Engineer: What is the target?

Analyst: A DUF4178 domain-containing protein from Chloroflexota, possibly just one domain of it. The site is a face of strands bearing hydrophobic side chains, bordered by loops with many charged residues.

Engineer: Here is the target sequence: MVTQADLDTVSGLVVSLVGKRVWNVRLGIGNFVTMEFGQQLTPDRFGQSYGEWYLWLCGCEWRIDQIDQVLIAGEDSRERLKAAVQILEGRTLLAVSLYSPAIDATFEFEGGLFLRLFAVDTVEIESWKLFTPEDKVLVVGPGSKWYYARSDIPRDET

And here is the starting design, a 63-residue minibinder: RYYEDIQYIIPISDPEKAVEEIKELEKEYPDNKQIMKFLKLVKKQLEKQADTEELKKLIKKLK

Modelled complex:
Amino acid sequence: MVTQADLDTVSGLVVSLVGKRVWNVRLGIGNFVTMEFGQQLTPDRFGQSYGEWYLWLCGCEWRIDQIDQVLIAGEDSRERLKAAVQILEGRTLLAVSLYSPAIDATFEFEGGLFLRLFAVDTVEIESWKLFTPEDKVLVVGPGSKWYYARSDIPRDET
Amino acid sequence: RYYEDIQYIIPISDPEKAVEEIKELEKEYPDNKQIMKFLKLVKKQLEKQADTEELKKLIKKLK
């Protein structure tokens, strides 16, 4: 169950993004989308660099609206997705709204753009994630679950 | 968290490269339940973008 206290806590984590420009918006495997905010970090052990905040849309459904129009959605063809996700590139995030009971999210960007995330799994698949400074990650989903924990814990749990 | 070890594959847009990286991760972490669960989601998404018989065959070889 997601309480108002839970929503307040998650909102406090994501409010740090408000006022920042999004960059490096990428369509990945399938309908996965990632995007970054803040300063670029030093490269990881695979030679890749990410932003201080790194948003993953990997497991949710998503849609981008502009004012009165539905522009693109995560189940559209990959050709359409490739052309469309870049509309967010460089835009300032103006607001984030979170909704019980699944912590669905709407990210409002300048230009009347709204990125909307919807959970679609109640048991297994996480919905969306936000990596934050200090090597932590907010993980939302499945269902009403969420946690905020270290993202750099060693892999010896295998 | 396991995320630092696998996050590099998420932005891969080339499905043949994604298949190669999935194989390497399964070889490196065959008993890691969290990583294997995440790779299951990745494979499901990769199947949705398969547009050639060659790629469909490559994806079928993944567990």

How do they meet?

Analyst: Mainly through the binder's first and third helices. Binder Ile10 forms a backbone hydrogen bond with target Ile29, while binder Leu41, Val42, Gln45 and Leu46 gather around target Ile29 and Phe32. Every structure and outcome here is a computed prediction, plausible but unverified by measurement.

Engineer: Hypothetically, would Y29H/L46K make this binder worse at binding the target or better?

Analyst: Worse, by prediction. Binder Tyr29, in a loop, only grazes target Arg45, and histidine finds no lasting partner. In helix 3, Leu46 rests against target Ile29, a contact lysine mostly gives up. Putting a charge beside that hydrophobic residue is a plausible cost, though the two mutations can't be separated.

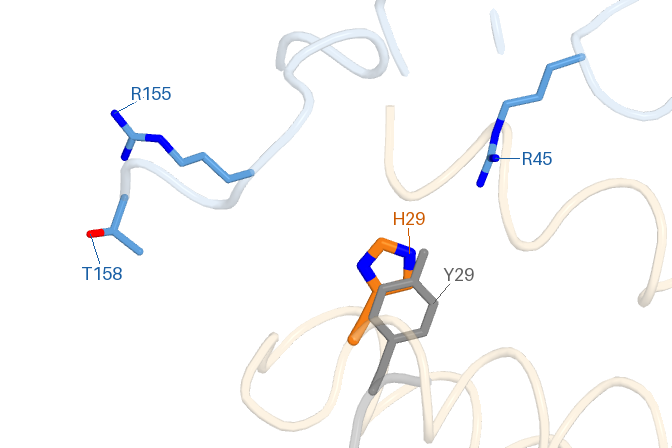
Y29H near target Arg45, Arg155 and Thr158, with the old side chain gray, the new one orange and target residues blue. In every panel, a dashed line is a polar contact in that particular model; the discussion ignores those that don't recur across predictions.

Engineer: Is the interaction with the target likely to be reinforced by P11M?

Analyst: No, likely left as is. Binder Pro11, in helix 1, skims target Arg26, Leu27, Gly28 and Thr34, and the longer methionine settles against all four. Other contacts fade, including binder Tyr3's hydrogen bond to target Tyr147, which may offset the gain.

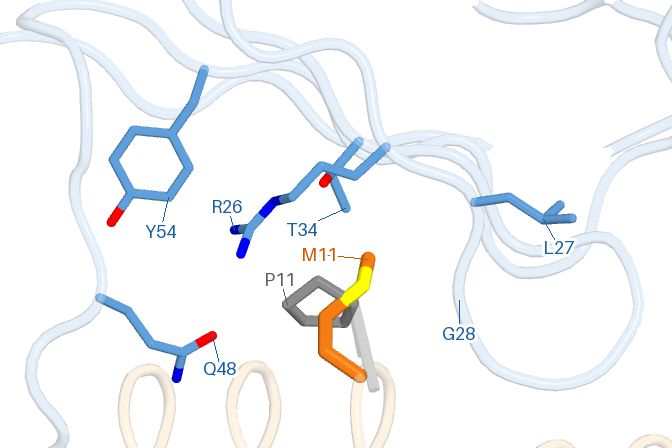
P11M with target Arg26, Leu27, Gly28 and Thr34.

Engineer: Say we engineered Y2E/L46R into the binder. Gain, loss, or no real change in binding?

Analyst: A large predicted loss. Binder Tyr2 has no stable partner to lose, while Leu46 contacts target Ile29. The variant's placement is too uncertain to read new contacts from. Both designs with a positive charge at binder position 46 fare badly, although each carries a second mutation.

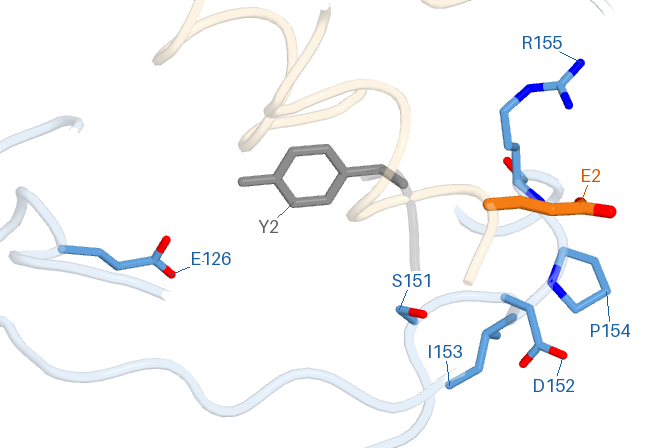
Y2E, laid onto the earlier design's pose, near target Asp152, Ile153 and Pro154.

Engineer: Would the E28R variant outcompete the running best for the target?

Analyst: Plausibly not; they look evenly matched. Binder position 28, in helix 2, stays clear of the target as either glutamate or arginine, which probably explains why reversing its charge matters so little.

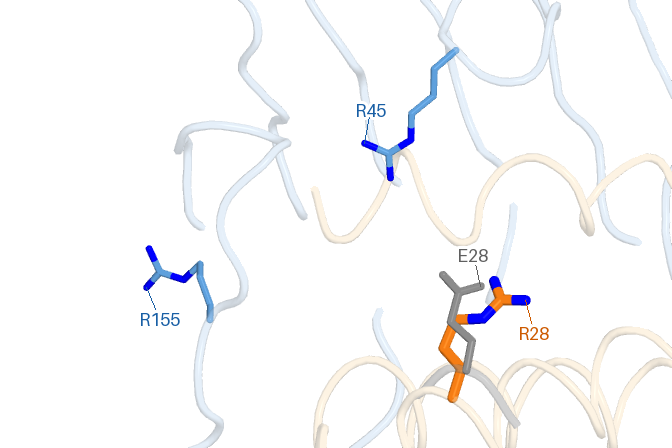
E28R with target Arg45 and Arg155.

Engineer: Would Q49I make binding worse or better?

Analyst: Worse, in the prediction. Binder Gln49, in helix 3, hydrogen-bonds to the backbone of target Gly30 and leans on target Arg78. Isoleucine keeps only a nonpolar touch on Gly30. Its side chain cannot hydrogen-bond, so this spot seems to need a polar group.

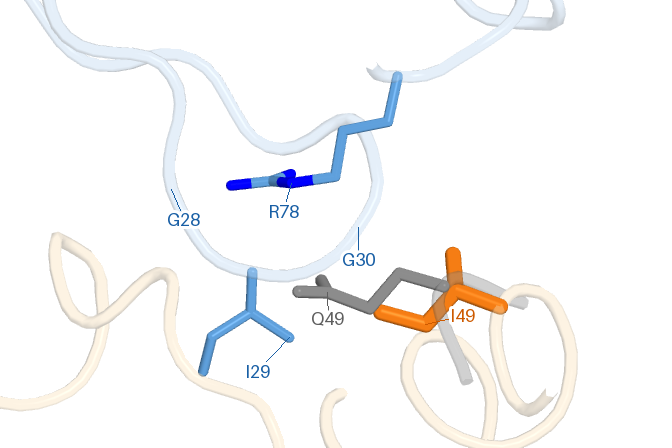
Q49I with target Gly30 and Arg78.

Engineer: Is Y3E/V42L likely to reinforce the interaction?

Analyst: No, it is likely left as is. Binder Tyr3 lies among target Trp56, Lys129, Phe131, Val137 and Val139 and hydrogen-bonds to Glu126 and Tyr147. Glutamate trades all that for a salt bridge to target Arg155. Binder Leu42 keeps valine's contacts with target Ile29 and Phe32. New backbone hydrogen bonds from binder Tyr8 and Pro11 may compensate for the lost ring. The starting design remains the running best.

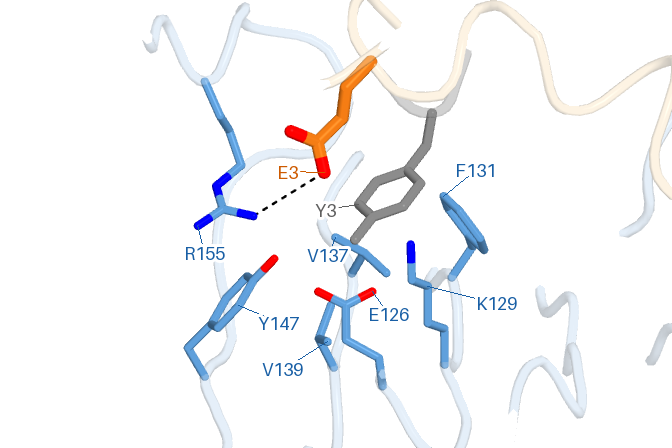
Y3E with target Lys129, Phe131, Tyr147 and Arg155.

Engineer: Say we introduced D5R/K37H. Gain, loss, or no real change?

Analyst: A predicted gain, and this becomes the running best. Binder Asp5 gives up salt bridges to target Arg45 and Arg155, and arginine lies against target Phe46, as its long chain and flat charged tip readily do with aromatic rings. Binder Glu4 now pairs with target Arg45. In helix 3, His37 touches target Glu124 as lysine did. The rearrangement around helix 1 may be what helps, but neither mutation appears alone.

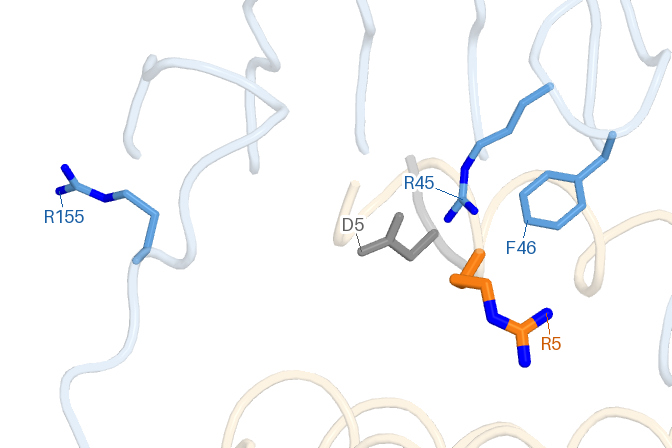
D5R with target Arg45, Phe46 and Arg155.

Engineer: Would a Q45K variant outcompete that design?

Analyst: No, plausibly it would lose. Binder Gln45 fits against target Ile29, Gly30 and Phe32 and hydrogen-bonds to both the backbone and side chain of Asn31. Lysine keeps Phe32 and one of those bonds, but loses the backbone bond, Ile29 and Gly30. An amide can both donate and accept hydrogen bonds, which may suit this turn better than lysine's donor-only tip.

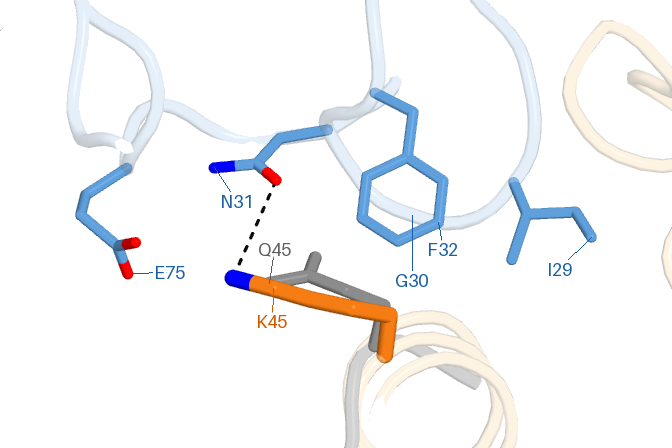
Q45K with target Ile29, Gly30, Asn31 and Phe32.

Engineer: Hypothetically, would R1S/P11M make the binder worse or better?

Analyst: Better, by prediction, so both mutations carry forward. Binder Arg1 sits near the like-charged target Arg45, whereas serine touches target Asp152. Binder Met11 extends proline's contact with target Arg26 to Leu27, Gly28 and Thr34. P11M alone is neutral in the starting design, so relief of repulsion may matter, but the background has also changed and the credit stays with the pair.

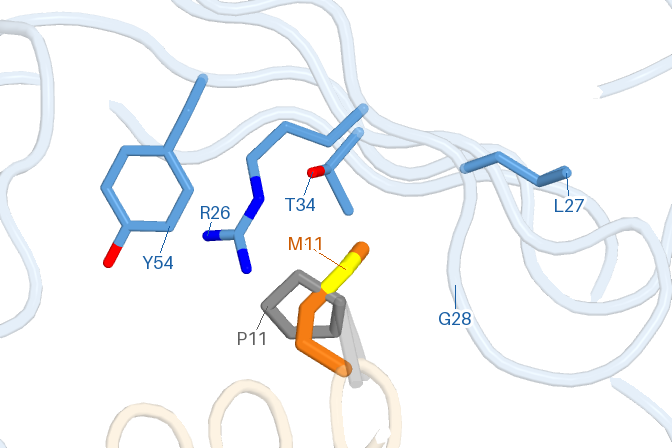
P11M with target Arg26, Leu27, Gly28 and Thr34.

Engineer: Is the interaction likely to be strengthened by I10M?

Analyst: No, likely unchanged, so isoleucine stays. Methionine keeps binder Ile10's backbone bond to target Ile29 and its contact with Phe32, and also reaches target Trp56 and Cys58. The extra reach brings no evident benefit, and binder Ile35 loses target Pro154.

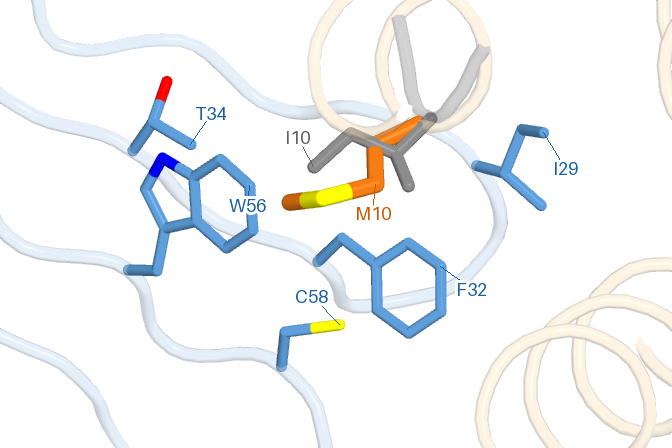
I10M with target Ile29, Phe32, Trp56 and Cys58.

Engineer: Say we built in A18F. Gain, loss, or no real change?

Analyst: A predicted loss. Binder Ala18, in helix 2, hardly reaches target Ile29. Phenylalanine does reach it, but binder Gln45 loses its own contact there, and helix 1 loses hydrogen bonds to target Gln48 and Trp56. The ring may crowd a spot that is already well served.

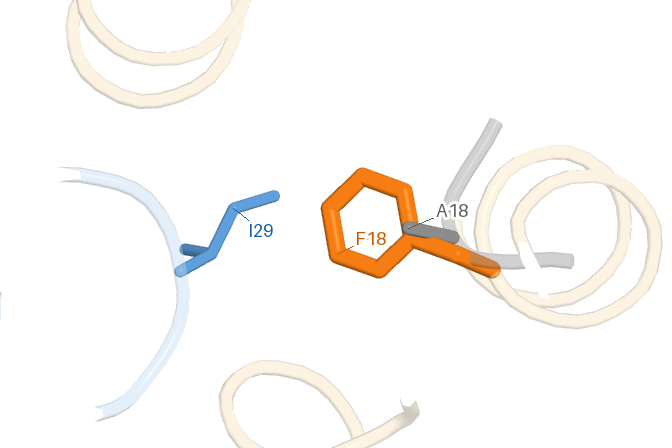
A18F with target Ile29.

Engineer: Would the Q34K variant outcompete the running best?

Analyst: Yes, plausibly it would, and it takes over. Binder Gln34, in helix 3, hydrogen-bonds to target Glu126, Tyr147 and the backbone of Arg155. Lysine lets go of Glu126, keeps the other two bonds and lies along target Pro154, Arg155 and Glu157. Binder Tyr3, Tyr29 and Asn32 also gain contacts with this tail of the target. A long, positive side chain probably suits a stretch so rich in acidic residues.

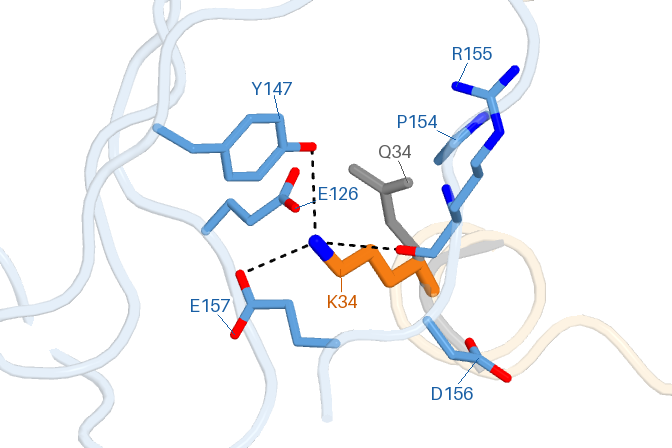
Q34K with target Glu126, Tyr147, Pro154, Arg155 and Glu157.

Engineer: Would I10L/K33P make binding worse or better?

Analyst: Far worse, the prediction says. Binder Leu10 keeps isoleucine's contacts and adds target Trp56 and Cys58, much as methionine does harmlessly. Binder Lys33 lies against target Asp156 with a backbone hydrogen bond. Proline, which has no backbone NH, loses both, and three binder residues release target Pro154. That points toward K33P, without isolating it.

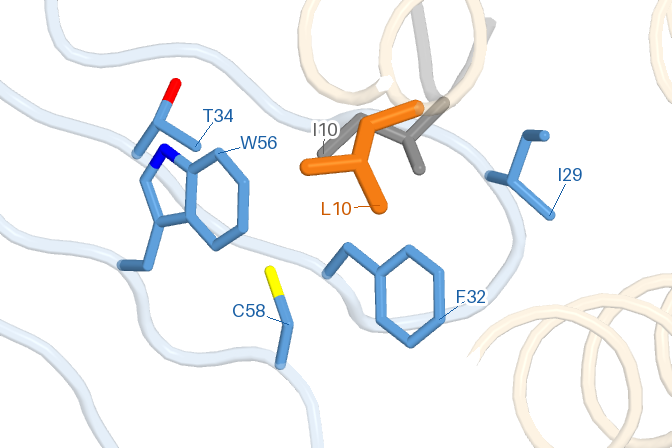
I10L with target Ile29, Phe32, Trp56 and Cys58.

Engineer: Is E4Y likely to reinforce the interaction?

Analyst: No, it is likely undermined severely. Binder Glu4 sits close to the like-charged target Asp44, but it also lies against Asp44 and Tyr50 and makes a backbone hydrogen bond to Gln48. Tyrosine contacts only target Phe46, which binder Arg5 loses, and binder Tyr2 and Tyr3 lose contacts with the target's tail. The bulky ring seems to disturb how helix 1 sits.

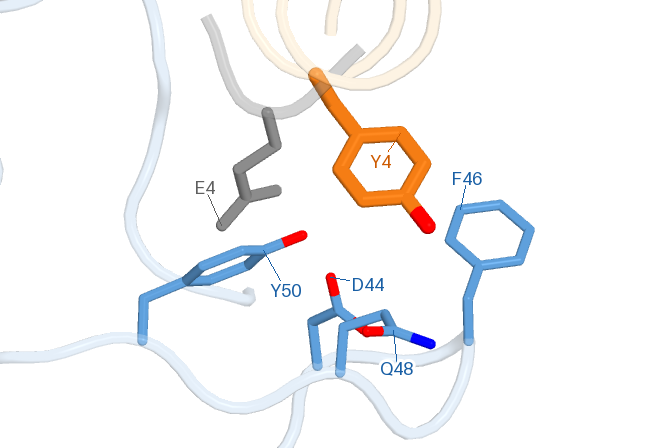
E4Y with target Asp44, Phe46, Gln48 and Tyr50.

Engineer: Say we engineered in I12L. Gain, loss, or no real change?

Analyst: A predicted gain, giving a new running best. Binder Ile12, in the loop after helix 1, only brushes target Ile29, and leucine makes no persistent contact at all. The contacts don't explain this result.

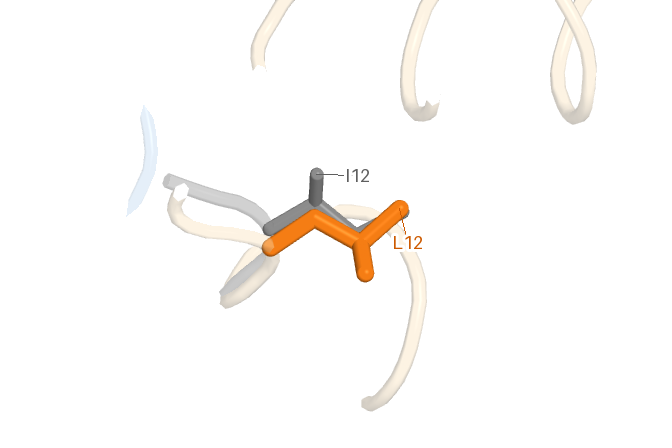
I12L, with no target residue close enough to be drawn.

Engineer: Would a Y8E variant outcompete it?

Analyst: No, plausibly it would lose by a wide margin. Binder Tyr8 rests on target Phe46 and makes a backbone hydrogen bond to Gln48. Glutamate does neither, and binder Glu4 and Arg5 lose contacts with the same target loop. The aromatic ring appears to help hold that group together.

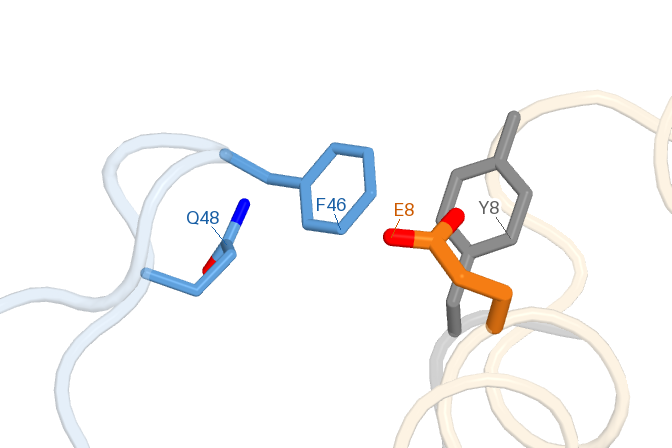
Y8E with target Phe46 and Gln48.

Engineer: Hypothetically, would E4Y/Q45K make the binder worse or better?

Analyst: Far worse, as modelled. The binder shifts, and Tyr4 leaves glutamate's partners for target Lys129, Phe131, Val137 and Tyr147, while binder Tyr3 loses target Trp56 and Lys129. Binder Lys45 again lacks glutamine's hold on target Ile29, Gly30 and the Asn31 backbone. Each mutation is unfavorable alone, and the new placement doesn't rescue them.

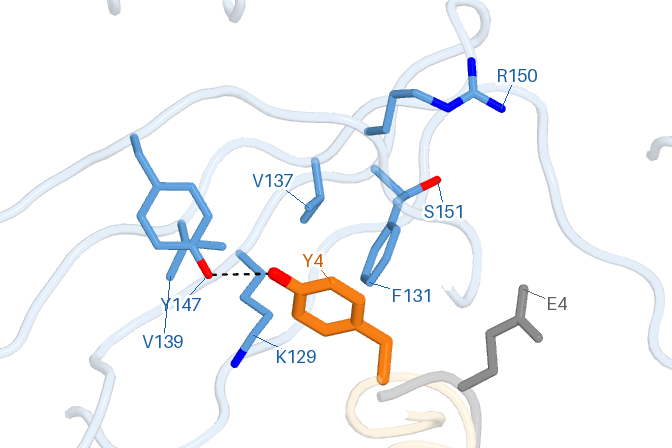
E4Y, with the old binder laid onto the new pose, near target Lys129, Phe131, Val137 and Tyr147.

Engineer: Is the interaction likely to be reinforced by A18F/K40R?

Analyst: No, likely much weakened. Binder Arg40, in helix 3, keeps lysine's salt bridge to target Glu124. Binder Phe18 again meets target Ile29, which alanine scarcely reaches, and binder Gln45 again loses that contact. This resembles A18F alone, but K40R may contribute to the larger drop.

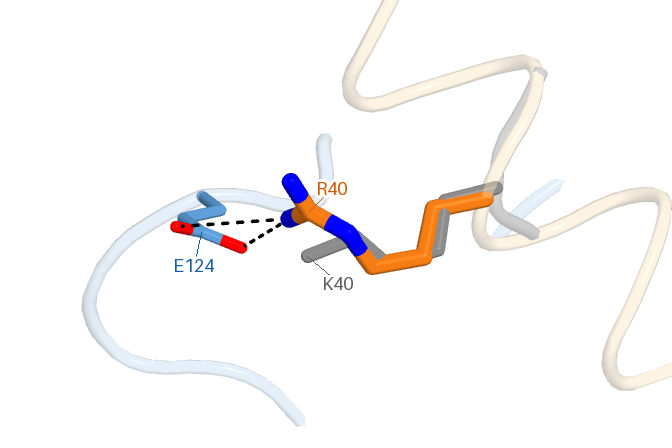
K40R with target Glu124.

Engineer: Say we made E4Y by itself, now with Leu12 in place. Gain, loss, or no real change?

Analyst: A large predicted loss again. Tyrosine exchanges glutamate's contacts with target Asp44, Gln48 and Tyr50 for Phe46. Binder Arg5 loses Phe46, and binder Gln7 loses Gln48. Removing the nearby like charge apparently doesn't make up for the disrupted fit.

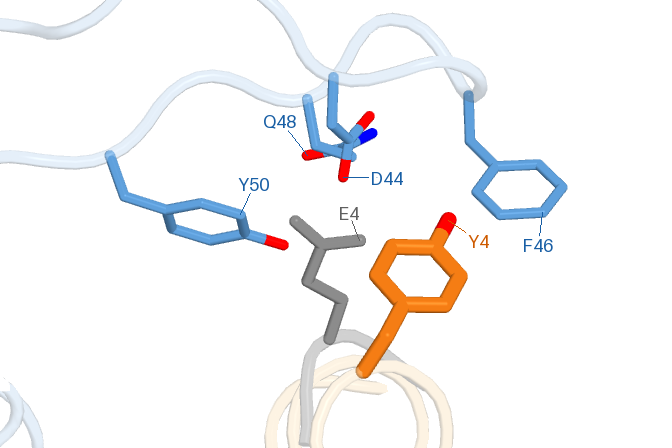
E4Y with target Asp44, Phe46, Gln48 and Tyr50.

Engineer: Which design is best overall?

Analyst: The one carrying R1S/D5R/P11M/I12L/Q34K/K37H. It is predicted to bind far better than the starting design, with a confidently modelled interface. Its sequence is: SYYERIQYIIMLSDPEKAVEEIKELEKEYPDNKKIMHFLKLVKKQLEKQADTEELKKLIKKLK

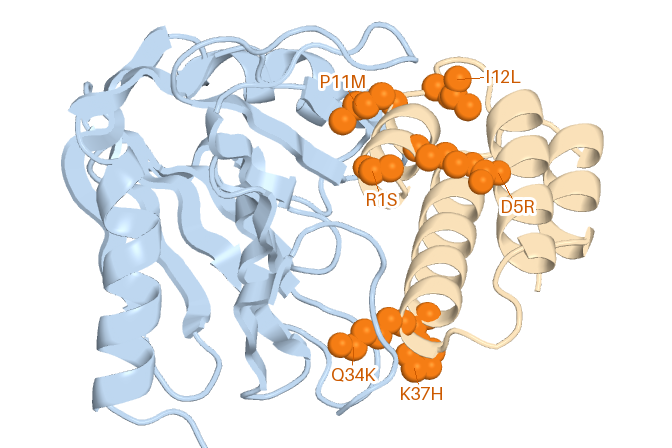
The final complex, with the target pale blue, the binder pale orange and side chains that differ from the start as orange spheres.

Engineer: So what does this target want from a binder?

Analyst: The predictions favor hydrophobic cover for target Ile29 and Phe32, supplied by binder Ile10, Phe38, Leu41, Val42 and Leu46, with glutamines at 45 and 49 hydrogen-bonding to target Gly30 and Asn31. In helix 1 they favor glutamate at 4 and an aromatic ring at 8, facing the target loop around Phe46 and Gln48. Along the target's tail, they favor lysine at binder position 34 and keeping Lys33's backbone bond to target Asp156.

Ser1, Arg5, Met11 and His37 in the binder are favored only as members of pairs, and Leu12 for reasons the contacts don't reveal. Binder Tyr3 touches much of the target, yet a design without it holds level.

The predictions disfavor large rings at binder positions 4 and 18, glutamate at 8, lysine at 45 and isoleucine at 49. Less certainly, they disfavor proline at 33 and a positive charge at 46. Added contacts alone promise little here, especially when they come at the expense of existing hydrogen bonds.